# Substitutions in a minibinder against a DUF4926 domain-containing protein

The target is a DUF4926 domain-containing protein from Cyanophyceae.

Target sequence: MSAQFPLFSQVVLAQDLPRYGLKRGSVATVVEYYPMPNLEEDGYSLEGFNIPEVTIEVSASQIMSLQQWQNCIIEANSHN

Starting binder sequence: GLPITAEDFERLRELARTGKLDEAPDLFREIRRALARLKLRLHQAREAGDEFAEEMFESEIEFLEELIEAFLENVGIEELFDPQEMFREWREQQ

Modelled complex:
């Protein structure tokens, strides 16, 4: 019920996914939500990484919202 | 077009009948991904106000959901649609 990232919202990779050649900062769309029990992180299926017909499964900590990504960029630019 | 065909569902039925469904996890993954992709297309059609595309994707989704439901009734195996275990397996393959 309490999905951190709504279905069909855009999210950003919080880390590289080297197996797919994808970089932190890549944008995708949430197409499925997997609420996980106990202390497991919730899961998500993503599409739209410019890799045709590939859906990638990630844990919640492997993605962030567009707002979080923008904040990361702002913080990086304010560091020297 | 449709990424899942009646032949794909007949193949799933044969695998279930012979007790080999654990040897076709990729086909179940493909069926679920096709359904998720259609739901995304429906969402995009609604955002664009494209009523023709909306009706088309709603019909395709309903058709796939009915096929999946009919398959589960014939096989009687709900373990194939335990999304938490499927997600764990798929994540490990990533």
């Amino acid at each position: 019920m309490s999905a951190q990232f709504p279905l069909f919202s855009q999210v950003v990779l919080a880390q590289d996914l080297p197996r797919y050649g994808l970089k932190r900062g890549s944008v995708a769309t949430v197409v499925e939500y997997y609420p996980m029990p106990n202390l497991e992180e919730d899961g998500y299926s993503l599409e739209g990484f410019n890799i045709p017909e590939v859906t990638i499964e990630v844990s919640a900590s492997q993605i962030m919202s567009l707002q979080q990504w923008q904040n990361c960029i702002i913080e990086a630019n304010s560091h020297n | 077009g449709l990424p899942i065909t009646a032949e794909d569902f007949e193949r799933l039925r044969e695998l279930a009948r012979t007790g080999k469904l654990d040897e076709a996890p990729d086909l179940f993954r493909e069926i679920r991904r096709a359904l998720a992709r259609l739901k995304l297309r429906l969402h995009q059609a609604r955002e664009a106000g494209d009523e023709f595309a909306e009706e088309m994707f709603e019909s395709e989704i309903e058709f796939l959901e009915e096929l999946i439901e009919a398959f589960l009734e014939n096989v009687g195996i709900e373990e194939l649609f335990d999304p938490q275990e499927m997600f764990r397996e798929w994540r490990e393959q990533q």

Structures and outcomes here are computed, not measured, with each effect judged by how a structure prediction model scores the interface.

## Gln84Ser

In helix 4 of the starting binder, Gln84 hydrogen-bonds to the backbone of target Pro35 and rests against target Met36. What does serine do here?

Result: The substitution is predicted to be neutral, so the starting sequence remains the working design. Ser84 keeps the Met36 contact without the hydrogen bond, suggesting that this bond is dispensable, although binder Arg32 also gains a salt bridge to target Glu32.

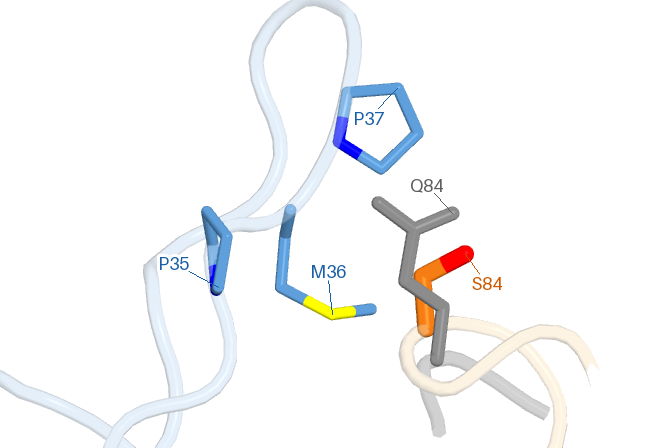
Gln84Ser beside target Pro35, Met36 and Pro37, with the old side chain gray, the new one orange and target residues blue. Only one of the repeated predictions is pictured each time, with dashes for its possible hydrogen bonds; a bond that most other predictions lack is treated as absent in the text.

## Glu30Ile + His43Ala + Arg91Gln + Gln93Leu

In binder helix 2, Glu30 has no lasting target contact and His43 touches target Phe8. Near the binder's C-terminus, Arg91 hydrogen-bonds to target Ser59, and the Gln93 backbone to target Arg19. How does replacing all four turn out?

Result: This variant is predicted to bind worse and is set aside. The model cannot place it reliably on the target, and no single substitution can be blamed.

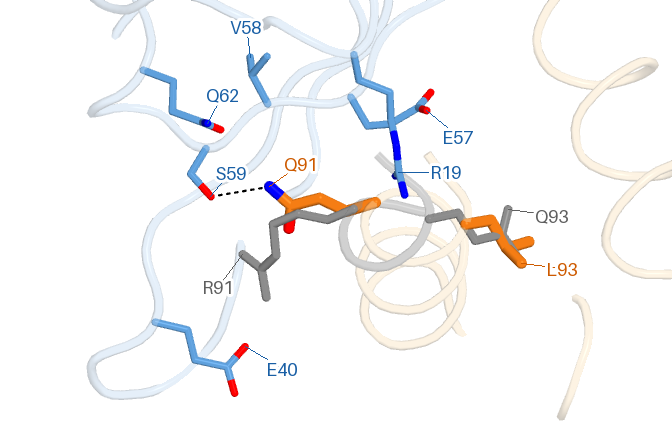
Arg91Gln and Gln93Leu, with target residues including Arg19, Glu57 and Ser59.

## Trp90Arg

Trp90, in binder helix 4, lies against target Tyr34 and Glu57. What follows when arginine takes its place?

Result: The substitution is predicted to be damaging and is dropped. No dependable binding arrangement emerges. Possibly the broad indole ring supplies packing that a flexible, charged chain cannot, even beside a glutamate.

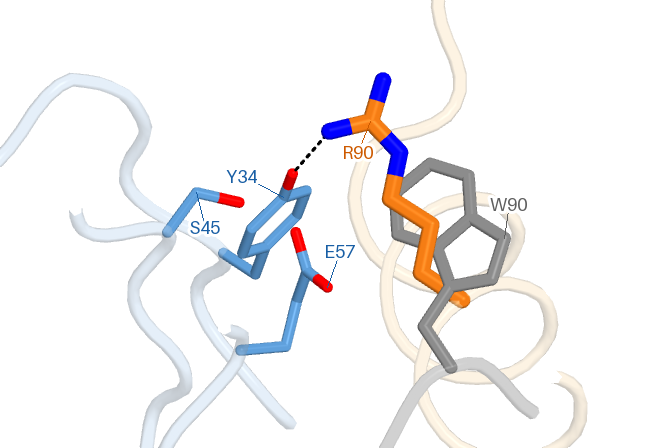
Trp90Arg near target Tyr34, Ser45 and Glu57.

## Phe87Met

Binder Phe87, in helix 4, nestles among target Tyr34, Met36, Gly43, Glu57 and Val58. How does methionine compare?

Result: It is predicted to be tolerated, with no clear gain, and Phe87 stays. Met87 reaches the same residues except Val58, so a pliable hydrophobic chain seems able to stand in for the ring. Binder Arg91 adds hydrogen bonds to the target backbone at Glu41 and Asp42, while binder Gln94 stops packing against target Tyr20.

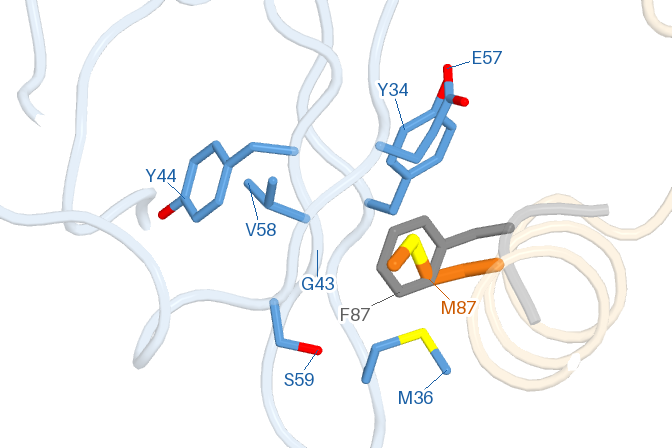
Phe87Met among target residues including Tyr34, Met36, Gly43, Glu57 and Val58.

## Arg88Phe

Arg88, in binder helix 4, leans on target Met36 and forms a salt bridge with target Glu40. What is the effect of phenylalanine?

Result: The variant is inferior by the score, and Arg88 is retained. Its placement is too uncertain to read contacts from, but phenylalanine cannot pair with Glu40, which may account for the decline.

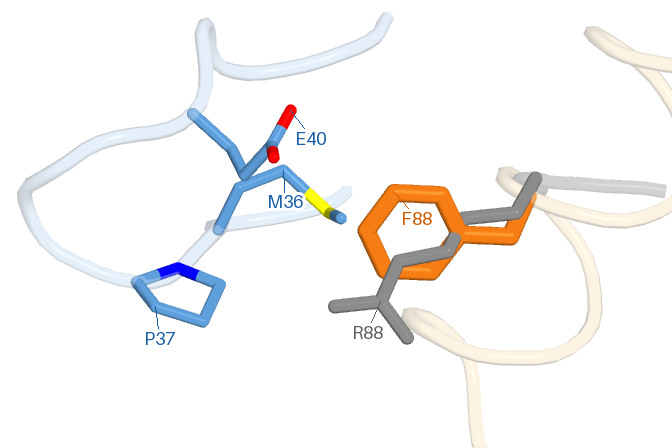
Arg88Phe beside target Met36, Pro37 and Glu40.

## Glu30Ile + Arg33Ser + Ala36Leu + Ile61Val

In binder helix 2, Arg33 touches target Thr55, hydrogen-bonds to its backbone and pairs with target Glu57, while Ala36 meets target Val31. Binder Glu30 and Ile61 (helix 3) make no persistent target contact. What do these four substitutions do together?

Result: The variant is predicted to bind far better and becomes the working design. Ile30 now touches target Glu53. Ser33 gives up the salt bridge but keeps the backbone hydrogen bond and meets target Val54. Leu36 spans target Val31, Glu32 and Thr55, while Val61 stays off the interface.

Other binder residues adjust: Arg29 reaches target Val54, Arg32 pairs with target Glu32, Leu40 meets target Glu47, and Lys39 leaves target Phe8. A smaller residue at 33 and a larger one at 36 may seat the helix more snugly, but the gain belongs to the set as a whole.

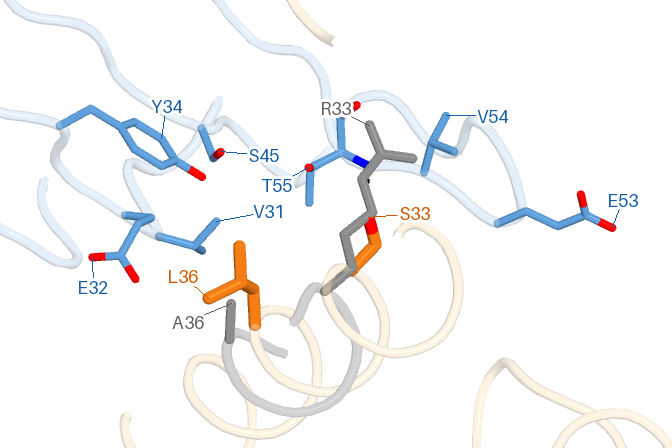
Arg33Ser and Ala36Leu, with target residues including Val31, Glu32, Val54 and Thr55.

## Leu36Arg

The binder's new Leu36 sits against target Val31, Glu32 and Thr55. How does arginine fare in this spot?

Result: It is predicted to be strongly deleterious, and Leu36 stays. The model finds no convincing complex. Burying a long, charged side chain against Val31 probably costs more than the nearby Glu32 could repay.

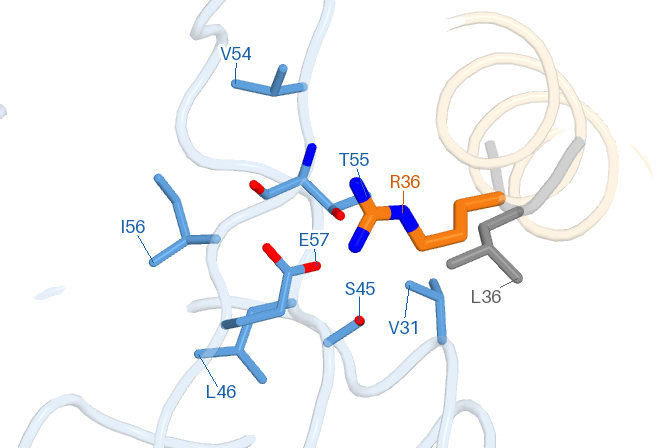
Leu36Arg, overlaid on the working design's pose, with target residues including Val31, Ser45 and Thr55.

## Trp90Phe

In the working design, binder Trp90 rests on target Glu57. What happens with a smaller aromatic ring?

Result: The variant is predicted to bind worse and is not kept. Phe90 still touches Glu57, but binder Arg29 loses target Val54, and the binder's Gln93 backbone loses its hydrogen bond to target Arg19. Since arginine also falls short, tryptophan's particular size and shape may help position the binder.

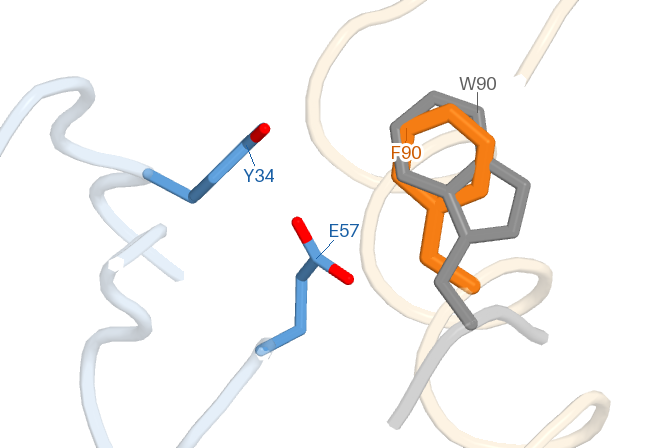
Trp90Phe next to target Tyr34 and Glu57.

## Leu36Ile

Isoleucine is an isomer of leucine. What comes of using it at binder position 36, where leucine contacts target Val31, Glu32 and Thr55?

Result: By the score, this variant is far inferior, so leucine remains. There is no trustworthy docked structure to inspect. Isoleucine branches next to the backbone, which may suit both the helix and this surface less well.

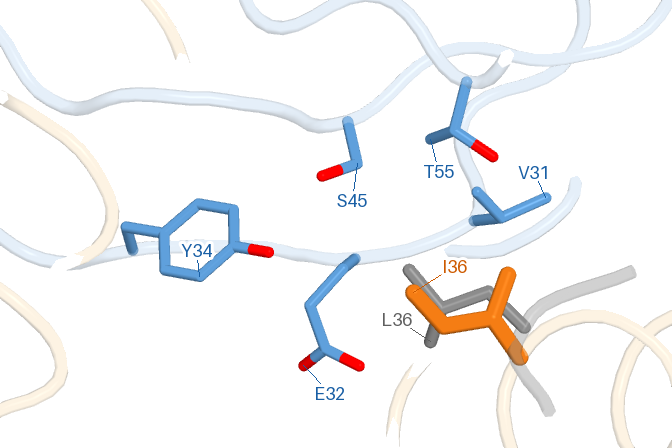
Leu36Ile with target Val31, Glu32, Tyr34, Ser45 and Thr55.

## Phe87Tyr

Binder Phe87 still lies among target Tyr34, Met36, Gly43, Glu57 and Val58. What does adding a hydroxyl to its ring do?

Result: The effect is predicted to be neutral, and the working design is unchanged. Tyr87 preserves the packing and hydrogen-bonds to the Val58 backbone. Binder Arg32 also engages target Tyr34, and binder Ser33 settles against target Thr55. With methionine performing similarly, filling this site appears to matter more than adding a polar contact.

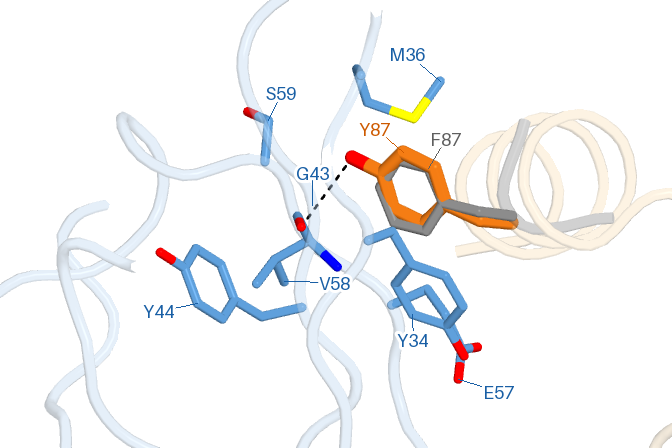
Phe87Tyr among target residues including Tyr34, Met36, Glu57 and Val58.

## Arg88Glu

Binder Arg88 continues to touch target Met36 and pair with target Glu40. What if its charge is reversed?

Result: The reversal is predicted to be severely damaging and is discarded. Glu88 keeps the Met36 contact but loses the salt bridge, and binder helix 2 sheds packing against target Val54 and Thr55. Repulsion from Glu40 is plausible, and together with the phenylalanine variant this points to a need for positive charge.

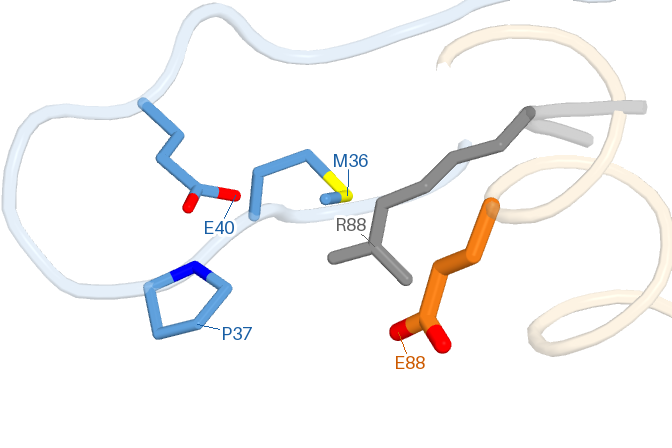
Arg88Glu beside target Met36, Pro37 and Glu40.

## Leu36Val

Valine is a carbon shorter than leucine. How does it serve in place of binder Leu36, against target Val31, Glu32 and Thr55?

Result: The variant is predicted to bind far worse, and Leu36 is kept. Val36 reaches only Val31. Binder Arg29 and Ser33 lose target Val54, and binder Arg32 loses its salt bridge. Both valine and isoleucine are hydrophobic, so leucine's reach and branching pattern probably make the difference.

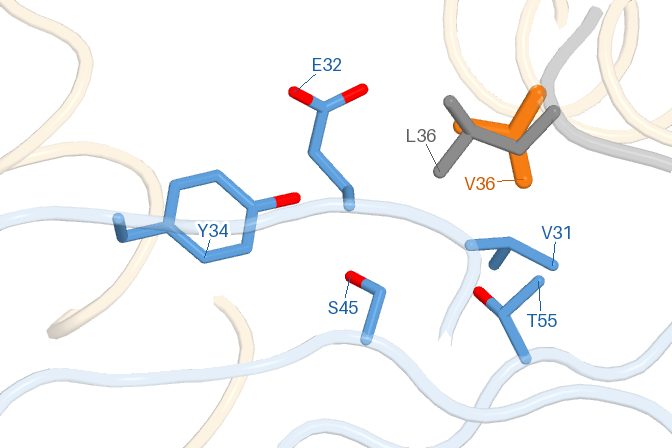
Leu36Val with target Val31, Glu32, Tyr34, Ser45 and Thr55.

## Asp82Glu

Asp82 lies in the binder loop before helix 4 and has no regular contact with the target. What does lengthening it to glutamate do?

Result: The substitution is predicted to be beneficial and joins the working design. Glu82 does not engage the target either, so the contacts leave the gain unexplained.

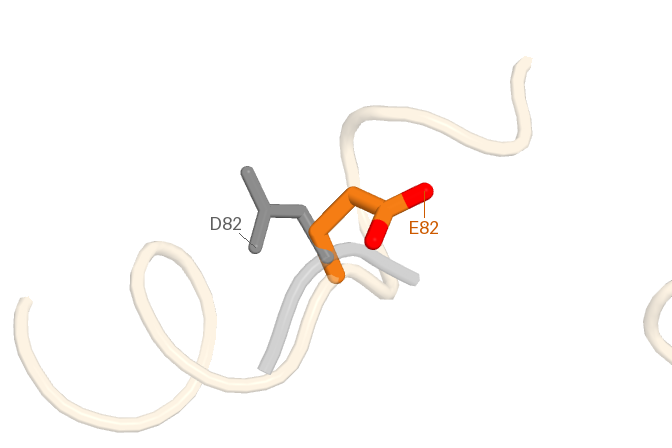
Asp82Glu, with no target residue near enough to draw.

## Pro25Lys

Pro25, in binder helix 2, has no consistent partner on the target. How does lysine compare?

Result: Lysine is predicted to be advantageous and is carried forward. The contacts do not show why: Lys25 gains none, and binder Arg37 loses its salt bridge with target Glu47. Removing proline might favor the helix, or the added charge might complement the acidic target.

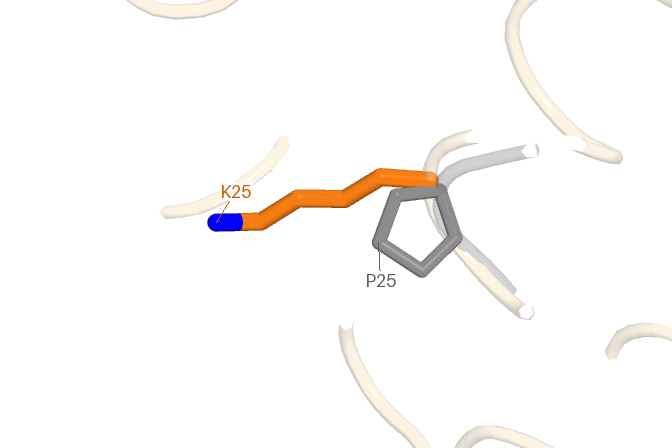
Pro25Lys, with no target residue within drawing range.

## Ser33Gln

Binder Ser33 now fits against target Val54 and Thr55, hydrogen-bonding to both the backbone and side chain of the latter. What happens with glutamine?

Result: The substitution is predicted to be highly deleterious, and serine stays. Gln33 touches Thr55 without the hydrogen bonds. Binder Arg29 loses Val54 and Thr55, and binder Ile30 loses target Glu53. Gains elsewhere, including the restored salt bridge of binder Arg37, do not compensate. A long side chain here, perhaps including the original arginine, may hold helix 2 away from this target loop.

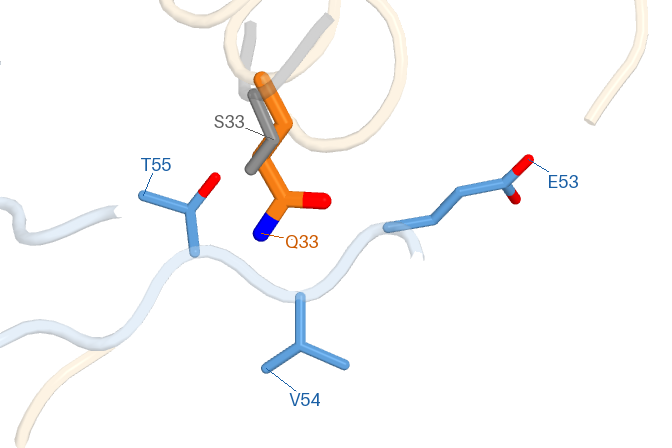
Ser33Gln against target Glu53, Val54 and Thr55.

## Arg37Asn

Arg37, in binder helix 2, lies against target Glu47, now without a salt bridge. What is the effect of asparagine?

Result: This variant is inferior by the score and is left behind. Asn37 touches Glu47 and adds a hydrogen bond to it, but packing is lost between binder Ile30 and target Glu53, and between binder Ser33 and target Thr55. Those losses, or the missing positive charge, may outweigh the new bond.

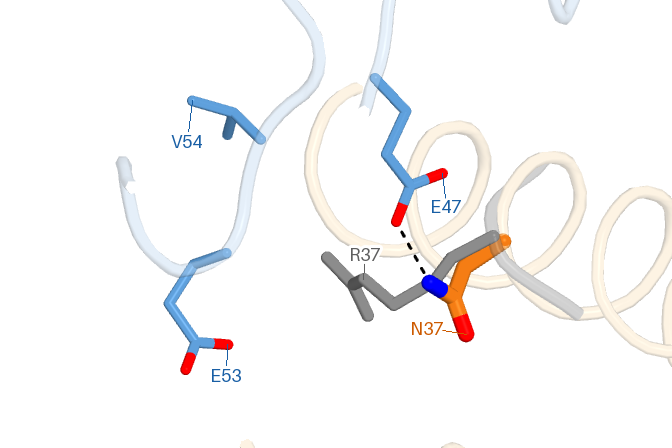
Arg37Asn near target Glu47, Glu53 and Val54.

## Arg29Leu

In binder helix 2, Arg29 runs along target Val54, hydrogen-bonds to the backbone of target Thr55 and forms a salt bridge with target Glu57. How does leucine fare?

Result: The variant is predicted to bind much worse, so Arg29 remains. Leu29 makes no sustained target contact, and binder Ile30 and Ser33 lose contacts along the target's Glu53 to Thr55 loop, although the backbone of binder Gly1 bonds to Glu53. Arginine's charged tip probably anchors this stretch of helix in a way that hydrophobic bulk cannot.

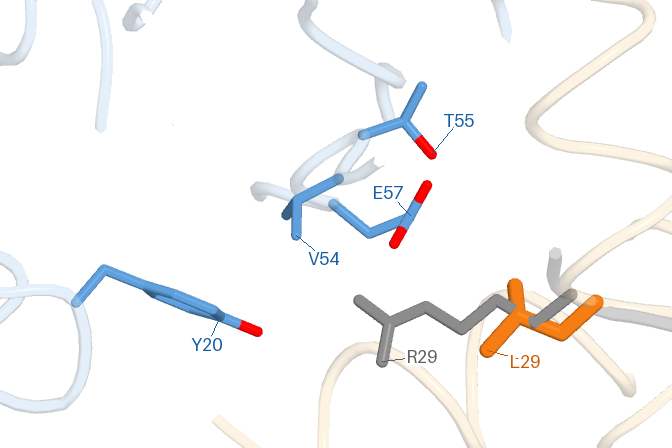
Arg29Leu with target Tyr20, Val54, Thr55 and Glu57.

## Arg29Ala

What if the same binder arginine, with its contacts to target Val54, Thr55 and Glu57, becomes alanine?

Result: Alanine is predicted to be very damaging and is not adopted. Ala29 does not hold the target, and binder Ile30 and Ser33 lose the same contacts as with leucine. Similar outcomes for a small and a large replacement suggest that the cause is the loss of arginine's interactions, rather than crowding.

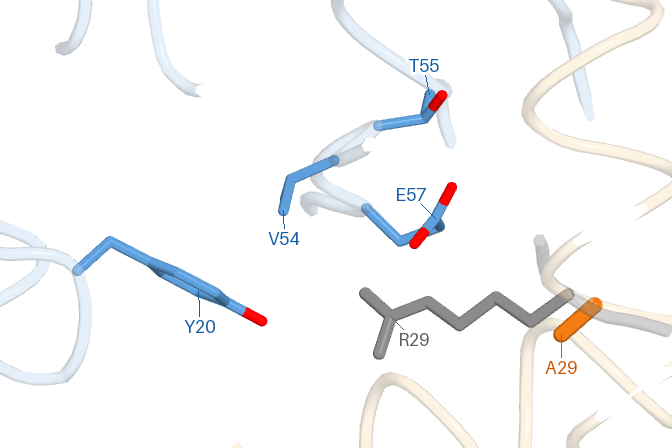
Arg29Ala with target Tyr20, Val54, Thr55 and Glu57.

## Ala6Pro

Ala6, in binder helix 1, makes no stable contact with the target. What does proline do there?

Result: Proline is predicted to be tolerated but brings no clear benefit, and Ala6 stays. Pro6 remains off the interface, while binder Arg37 regains its salt bridge to target Glu47. That bridge appears to be a poor guide to the outcome.

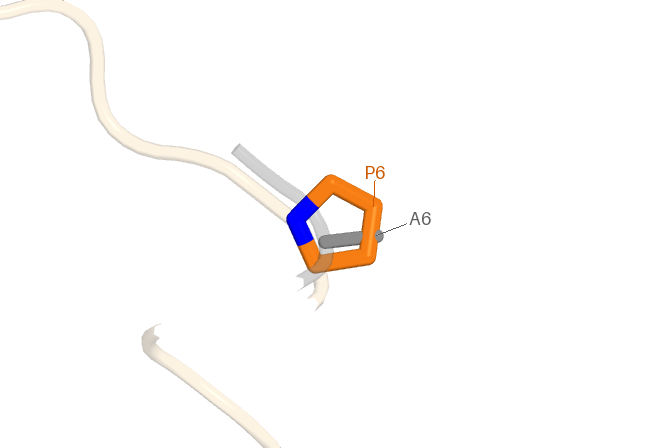
Ala6Pro, with no target residue close enough to show.

## The resulting design

The best design carries Pro25Lys + Glu30Ile + Arg33Ser + Ala36Leu + Ile61Val + Asp82Glu. It is predicted to bind far better than the start, and its interface is modelled with confidence.

Final binder sequence: GLPITAEDFERLRELARTGKLDEAKDLFRIIRSALLRLKLRLHQAREAGDEFAEEMFESEVEFLEELIEAFLENVGIEELFEPQEMFREWREQQ

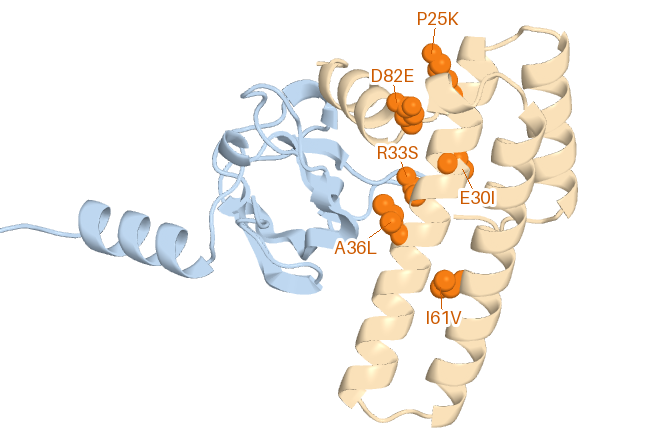
The whole final complex, with the target pale blue, the binder pale orange and side chains that differ from the start as orange spheres.

## What this target wants from a binder

The predictions favor a helix 2 that fits closely along the target's Glu53 to Thr55 loop and the strand carrying Val31. On the binder, that means arginine at 29 to reach target Glu57, a small hydrogen-bonding serine at 33, leucine at 36 and arginine at 37 beside target Glu47.

In helix 4, they favor a large, mostly hydrophobic residue at 87, where phenylalanine, methionine and tyrosine perform alike against target Tyr34 and Met36. They also favor arginine at 88 opposite target Glu40, and tryptophan at 90 against target Glu57. Position 84 accepts serine as well as glutamine. Outside the interface, binder Lys25 and Glu82 each help, for reasons the contacts do not reveal.

The predictions argue against nonpolar replacements for the binder's arginines at 29 and 88, a negative charge at 88, glutamine at 33, charged or β-branched residues at 36, asparagine at 37, and arginine or phenylalanine at 90. They offer little reward for an added hydrogen bond alone, especially when neighboring packing is lost.